# Mutating a minibinder against a Leviviricetes coat protein

The target is a coat protein from Leviviricetes.

Target sequence: MLTDPQTIVVAGVTKSLPKTSSKDQSSTYNTADLAYTLKISHNVSGQKIRSVERTDYRALVTDPVSGDTDWQVLSVYTVIERPITGFSATQVSDLLAGHQARMDSTHIAKLYGGES

Starting binder sequence: GFVNGYERVVYAVVDKFAPYLSDKEAQDFLDEYLSELFVNHAAAAFEEFAKDAKSEKDRERLMRLFLKGIAVLLETEARHYVPELEWIRKNNQ

The two are predicted to dock like this:
């Protein structure tokens, strides 16, 4: 069982996310104002396990062209898909660390501009 | 009040995504978002959102705005049941 509450740090600000749902193989955590959602789930299908950790930011956003304000969501995911057996937790964390190290601000700016 | 509006939004989202939900998935969604825990969390969030309302009319406006945000939250959750090709097609409208 993961701890309750969970925390994330966004732009230097620590967010506390108490648990709002607990299901078999899935838990959801929300900030008190519902601006942030963290969802963690595991799915076993065939001989594979797919683990997903999703962070959502939901906010009122003003469109710079129209001036209209409406609710928008920005989401980021980590998906770990593995066979049930064969790879150690260390192999998973090593691959993820390499993958995540690419996600610095320079790389994100290129992706935001549509580079591939 | 707030709870009645919140519950209507939950049912509206389930109805909107019904073509993509099994009966069990729809019931699990309802069980989660109509749970006492989540309803109380949402109500508390609304009270903070509307704490500086200047009148009953202003509070009602803020409630409608907040519930629109609740719909966005719930649709984000429900979207994960939509097959990827259908999601792309729907979002290119």
């Amino acid at each position: 069982m993961l701890t309750d509450p969970q925390t994330i740090v966004v732009a230097g600000v620590t967010k506390s996310l108490p648990k709002t749902s607990s299901k078999d193989q899935s838990s959801t955590y929300n900030t008190a104002d519902l601006a942030y959602t963290l969802k963690i789930s595991h799915n076993v299908s065939g001989q594979k396990i797919r683990s997903v950790e999703r962070t959502d930011y939901r906010a009122l956003v003003t469109d710079p062209v129209s001036g209209d304000t409406d609710w928008q969501v920005l989401s980021v995911y980590t998906v770990i898909e593995r066979p049930i057996t064969g790879f150690s937790a260390t192999q998973v964390s090593d691959l993820l660390a390499g993958h995540q190290a690419r996600m610095d601000s320079t790389h994100i700016a290129k992706l935001y501009g549509g580079e591939s | 009040g707030f709870v009645n509006g919140y519950e209507r939004v939950v049912y509206a989202v389930v109805d909107k995504f019904a073509p993509y939900l099994s009966d069990k998935e729809a019931q699990d969604f309802l069980d989660e978002y109509l749970s006492e825990l989540f309803v109380n969390h949402a109500a508390a969030a609304f009270e903070e959102f509307a704490k500086d309302a200047k009148s009953e009319k202003d509070r009602e406006r803020l409630m409608r705005l907040f519930l629109k945000g609740i719909a966005v939250l719930l649709e984000t959750e429900a979207r994960h049941y939509v097959p990827e090709l259908e999601w792309i097609r729907k979002n290119n409208q």

All structures and binding effects described here are computed predictions, not experimental measurements.

## Helices 3 and 4 around target Leu34

The first design carries L73F, in binder helix 4, and shows a large predicted loss of binding. Leu73 rests against target Leu34 and Arg58, whereas Phe73 keeps only Arg58. The backbone hydrogen bond from binder Gly69 to that arginine also disappears, and new contacts elsewhere, including a salt bridge from binder Glu84 to target Arg50, do not compensate. Both side chains are hydrophobic, so shape is the likely problem: a broad, rigid ring may not fit where leucine does. The starting sequence remains the incumbent, the best design so far and the base for the next mutation.

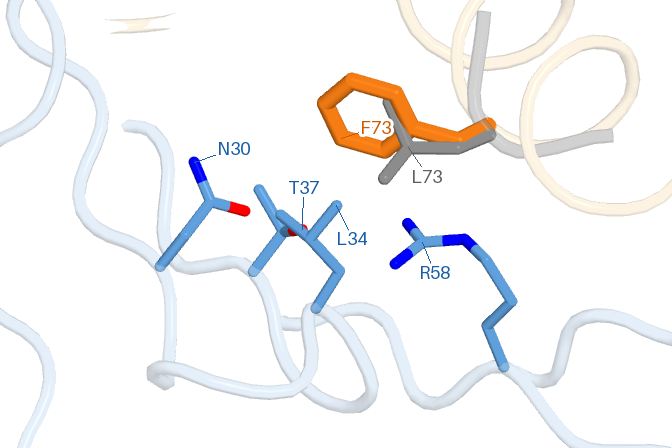
L73F beside target Asn30, Leu34, Thr37 and Arg58, with the old side chain in gray, the new one in orange and target residues in blue. Only one of the repeated predictions is pictured each time, with dashes for its possible hydrogen bonds; the description keeps to bonds found in a majority of the models.

With H41A+L73I, predicted binding is greatly reduced. His41, in binder helix 3, touches target Thr20, Asn30, Ala32 and Leu34 and hydrogen bonds to the backbone of Thr31. Alanine only grazes target Ala32. Ile73 retains both of leucine's partners, although binder Gly69 and Val72 lose their hold on target Arg58. Removing the histidine ring is the more visible change, but the loss cannot be assigned to either mutation alone.

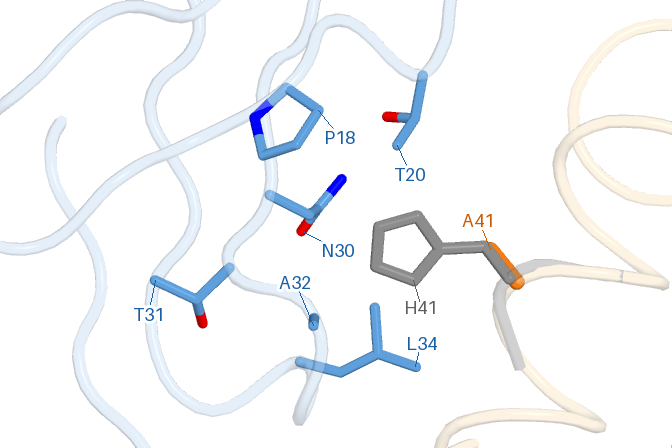
H41A with target Thr20, Asn30, Thr31, Ala32 and Leu34.

G69F, in helix 4, gives a predicted loss. Glycine contributes a backbone hydrogen bond to target Arg58, while phenylalanine lays its ring against target Leu34, Ala35, Arg58 and Trp71. Meanwhile, binder Phe49 leaves target Leu60, and binder Lys68 loses its salt bridge to target Asp70. The added bulk may shift the surrounding interface, so more contact at one position need not help the whole.

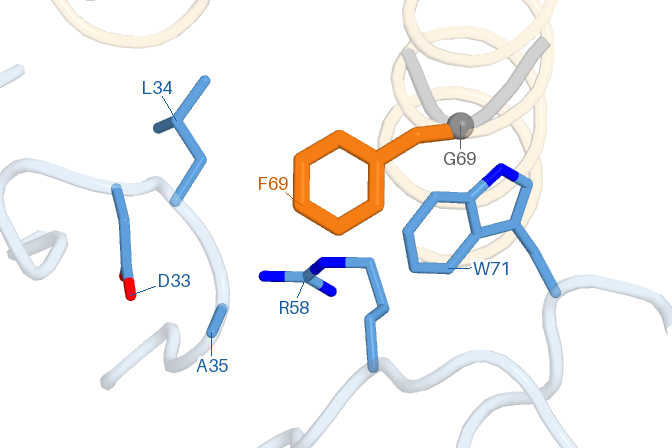
G69F among target Asp33, Leu34, Ala35, Arg58 and Trp71.

The next design, H41N, has reduced predicted binding. Asparagine can mimic some of histidine's hydrogen bonding, but here it merely brushes target Thr20 and Ala32 and misses the Thr31 backbone. As with alanine, a smaller side chain apparently cannot cover the patch that the ring spans. The incumbent keeps His41.

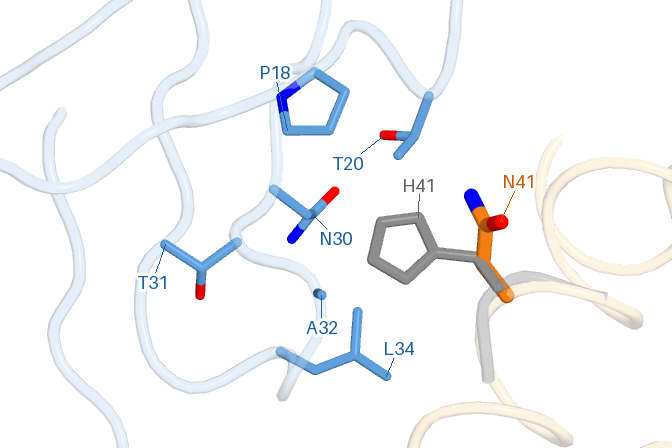
H41N near target Thr20, Asn30, Thr31, Ala32 and Leu34.

## Along helices 2 and 3

E48Q, in helix 3, brings a predicted gain and becomes the incumbent. Neither glutamate nor glutamine makes a lasting contact with the target here, so direct contacts do not explain the result. Farther away, binder Glu84 gains a hydrogen bond to target Asn43, and binder Trp87 settles against target Asn43 and Ser45. Binder His41 and Gly69 lose their contacts with target Ala32 and Arg58, respectively. Removing a negative charge at nearly constant size may favor a subtly different seating of the binder.

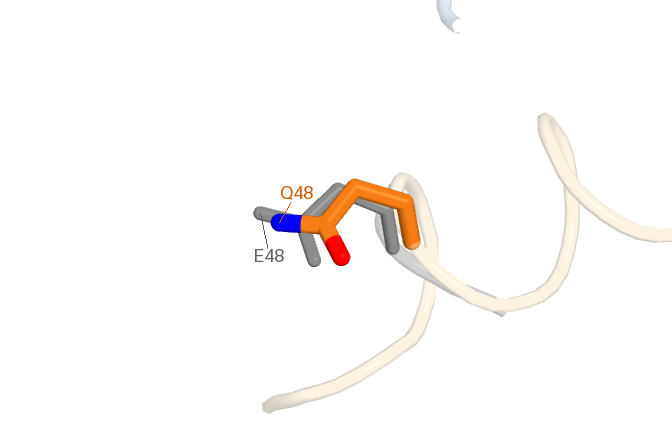
E48Q, with no target residue near enough to draw.

D28E+A45K produces a large predicted loss, and the binder can no longer be placed reliably on the target. In the incumbent, Asp28 of helix 2 only skims target Lys23, while Ala45 of helix 3 fits against target Asp33 and Leu34. Lysine beside an aspartate could in principle form a salt bridge, but a space that suits a methyl group may not hold a long, charged chain. This remains an inference, since neither mutation is tested alone.

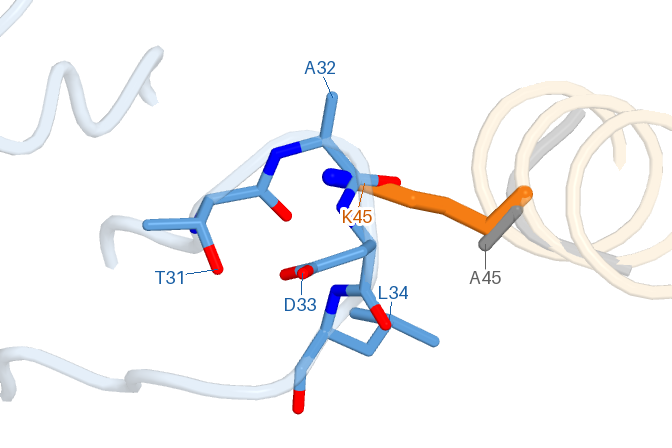
A45K, with the variant overlaid on the earlier design's pose, beside target Thr31, Ala32, Asp33 and Leu34.

## Helix 4 beside target Trp71

Predicted binding is sharply reduced by V72P. Binder Val72 lies against target Arg58 and Trp71, whereas proline keeps no consistent contact. Proline also lacks the backbone hydrogen that helical hydrogen bonding requires. A distorted helix 4 would explain why binder His80, Glu84 and Trp87, all farther along it, lose contacts as well.

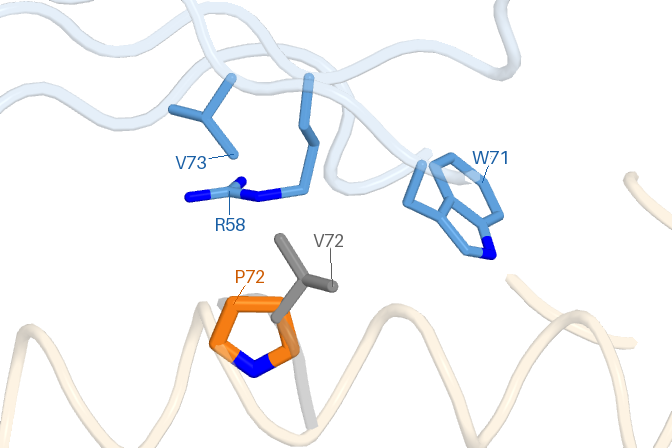
V72P with target Arg58, Trp71 and Val73.

One helical turn earlier, K68V gives a predicted loss. In the incumbent, Lys68 makes only glancing contact with target Asp70 and Trp71. Valine sits more firmly against the tryptophan but removes a positive charge near the aspartate, and its branched side chain is less favorable in a helix. Either could matter, as could the hydrogen bonds lost from binder Glu84 to target Asn43 and from binder Asn91 to target Gly46.

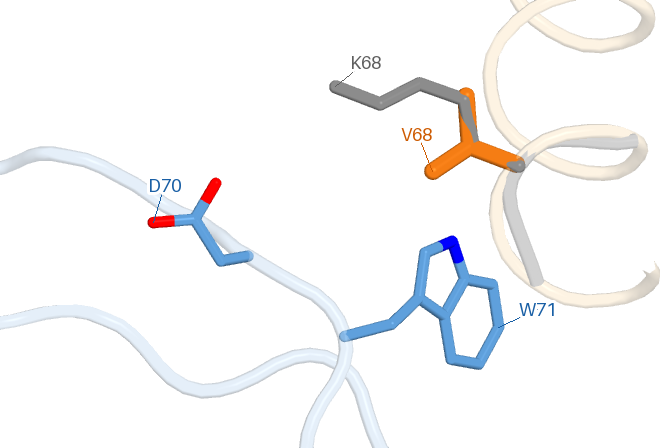
K68V beside target Asp70 and Trp71.

V72Q reduces predicted binding. Glutamine hydrogen bonds to the backbone of target Trp71 and touches Trp71 and Val73, but gives up valine's contact with target Arg58. Elsewhere, binder Glu32 loses a hydrogen bond to target Thr28, and binder His80 leaves target Tyr77. A polar group must shed water to enter an interface, and the new bond may not repay that cost. The incumbent still carries only E48Q.

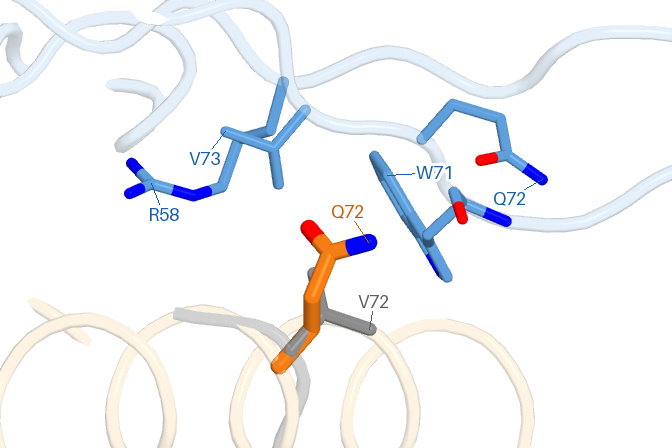
Binder mutation V72Q with target Arg58, Trp71, Gln72 and Val73.

## The binder's C-terminal region and target Ser45

V3I+I88V improves predicted binding, and both mutations join E48Q in the incumbent. Position 3, in helix 1, has no persistent target contact with either side chain. At position 88, in helix 4, valine does what isoleucine does, touching target Asn43 and hydrogen bonding through its backbone to target Ser45. Binder Glu84 and Asn91 actually lose hydrogen bonds, so the contacts do not account for the gain, and neither mutation can be credited alone.

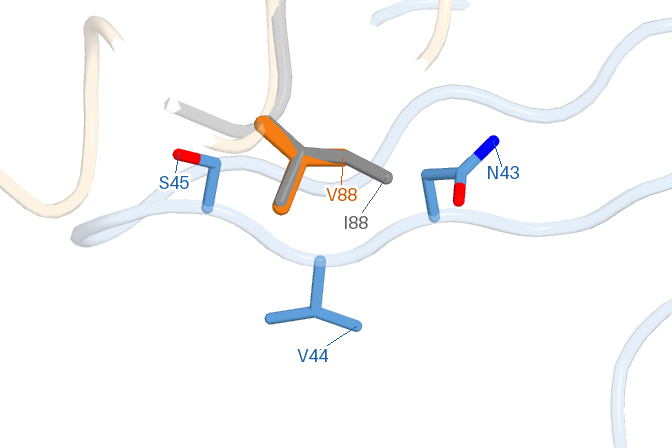
I88V next to target Asn43, Val44 and Ser45.

For V72Q+W87N, the outcome is a large predicted loss. Binder Gln72 again trades target Arg58 for Val73 and a bond to the Trp71 backbone. Binder Trp87 spreads across target Asn43, Ser45, Lys48, Ile49, Arg50 and Glu81, and asparagine holds none of them. The pair fares worse than V72Q did alone, which suggests that the broad indole ring matters, although the incumbents in the two comparisons differ.

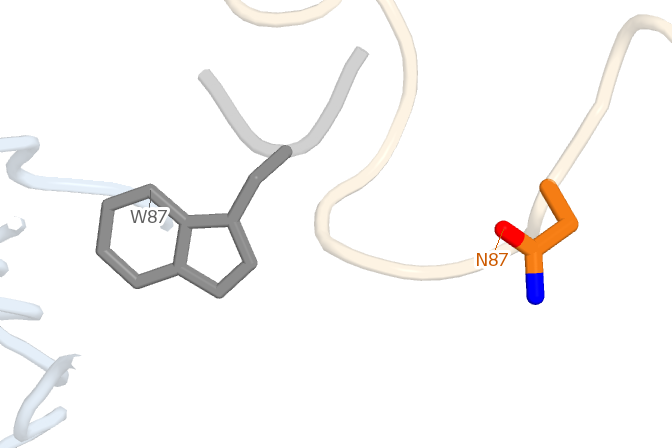
W87N, with the old binder overlaid on the new pose and no target residue close enough to show.

N92D, in the loop after helix 4, greatly reduces predicted binding. Asn92 touches target Ser45, bonds to it through the binder backbone, and hydrogen bonds to the backbone of target Gly46. Aspartate maintains none of this, and binder Val88 also slips off target Asn43. Although similar in shape to asparagine, a charged aspartate side chain cannot donate a hydrogen bond and may prefer to stay in water.

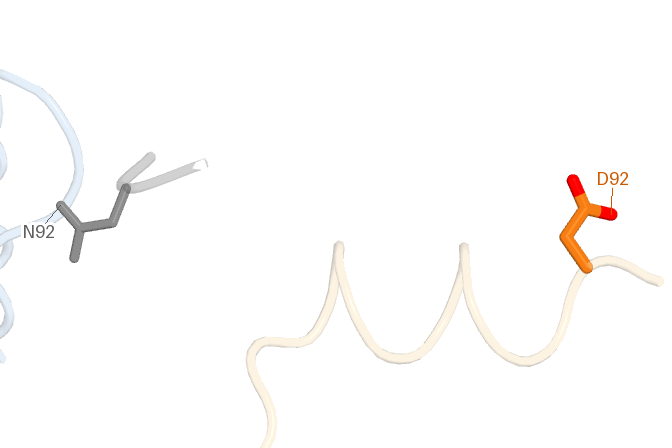
N92D, with the old binder superimposed on the new pose and no target residue within drawing range.

V88Q leads to a large predicted loss. Valine's contact with target Asn43 and its backbone bond to target Ser45 both vanish, and neighboring binder Trp87 also loses Asn43. Isoleucine and valine each hold this site, so a compact, branched hydrophobic residue probably seats the helix end better than a flexible polar one. Val88 stays in the incumbent.

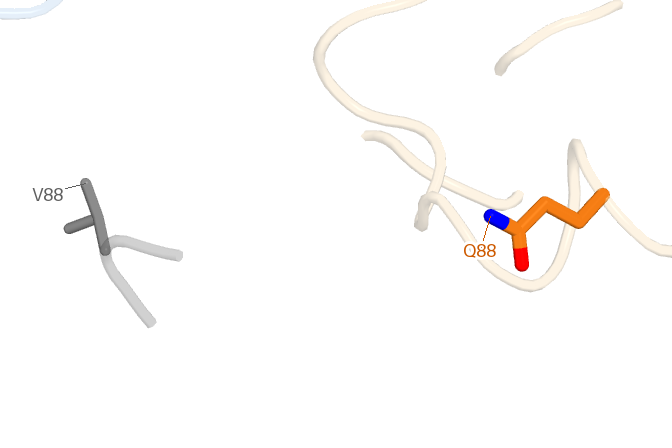
V88Q, with the old binder placed on the new pose and no target residue near enough to appear.

## Helix 3 at target Thr20, and the flank of helix 4

With L37Q, in helix 3, predicted binding is much reduced. Leu37 leans on target Thr20. Glutamine preserves that contact and adds a hydrogen bond to the backbone of target Lys19. However, binder Glu32 loses its salt bridge to target Lys39, and binder Trp87 loses target Asn43 and Ser45. The local bond may come at the price of a poorer overall fit.

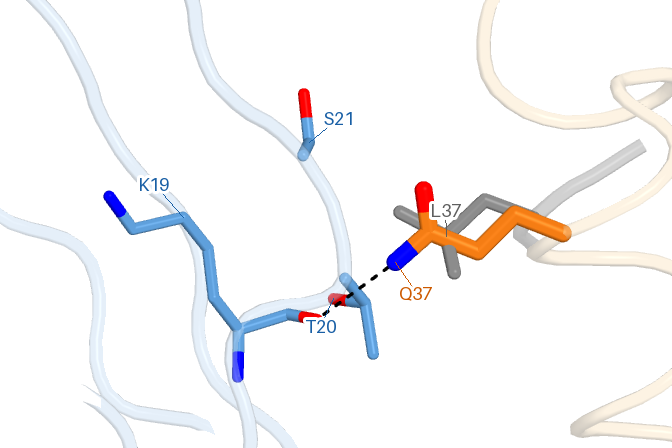
L37Q beside target Lys19, Thr20 and Ser21.

L37R, at the same position, gives a large predicted loss. Arginine still reaches target Thr20, but the salt bridges from binder Glu32 to target Lys39 and from binder Glu77 to target Arg54 break. Since neutral glutamine also fares badly, charge is unlikely to be the whole explanation. Both results suggest that leucine's nonpolar shape helps position the binder, and the incumbent retains it.

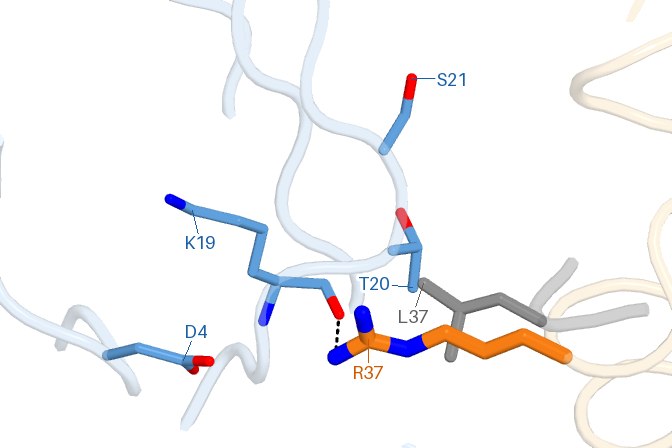
L37R with target Asp4, Lys19, Thr20 and Ser21.

P83Q, in helix 4, yields a predicted gain and is carried forward. Neither residue engages the target consistently, but nearby binder Trp87 gains a hydrogen bond to target Glu81, and binder Val88 now rests against target Ser45. Binder Gly69 recovers its bond to target Arg58, while binder Phe49 and Val72 lose target Leu60 and Arg58, respectively. Replacing proline restores a backbone hydrogen bond donor, which plausibly makes the helix more regular and presents its end better.

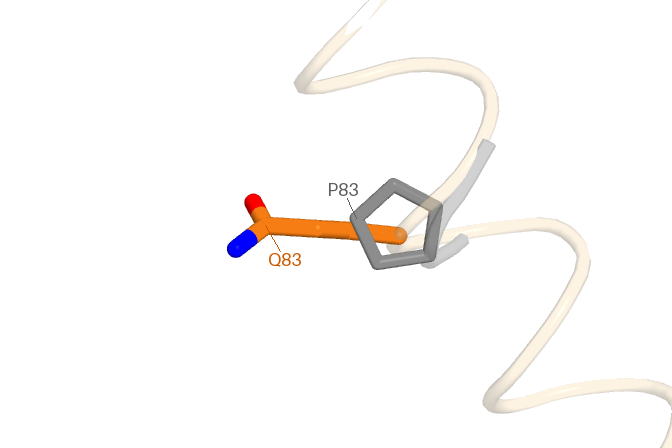
P83Q, with no target residue close enough to include.

## The interface as a whole

The best design combines V3I+E48Q+P83Q+I88V. Its predicted binding is greatly improved over the start, and its interface is modelled with confidence.

Final binder sequence: GFINGYERVVYAVVDKFAPYLSDKEAQDFLDEYLSELFVNHAAAAFEQFAKDAKSEKDRERLMRLFLKGIAVLLETEARHYVQELEWVRKNNQ

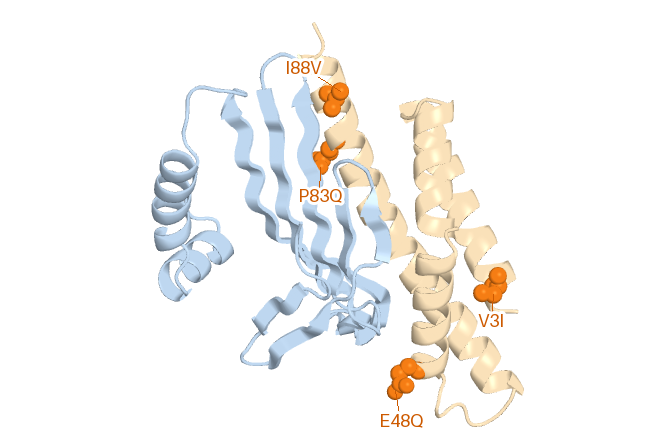
The whole final complex, with the target in pale blue, the binder in pale orange and side chains that differ from the start as orange spheres.

Around target Thr20 and Leu34, the predictions favor a close fit of shape: nonpolar leucines at binder positions 37 and 73, a histidine ring at 41, glycine over a bulky ring at 69, and probably a small residue at 45. Beside target Asp70 and Trp71, they favor a positive Lys68 and a compact, hydrophobic Val72 on the binder. Binder Glu32 and Glu77 supply salt bridges to target Lys23, Lys39 and Arg54, though no mutation tests those acids directly.

Near target Asn43 and Ser45, the favored binder offers a broad aromatic Trp87, a small branched hydrophobic residue at 88 and a neutral amide at 92. Positions without direct contact matter too, with glutamine preferred to glutamate at 48 and to proline at 83. The predictions argue against proline within helix 4, extra bulk near target Leu34, a negative charge at binder position 92, and polar replacements at 37, 72 or 88, even when these add a hydrogen bond.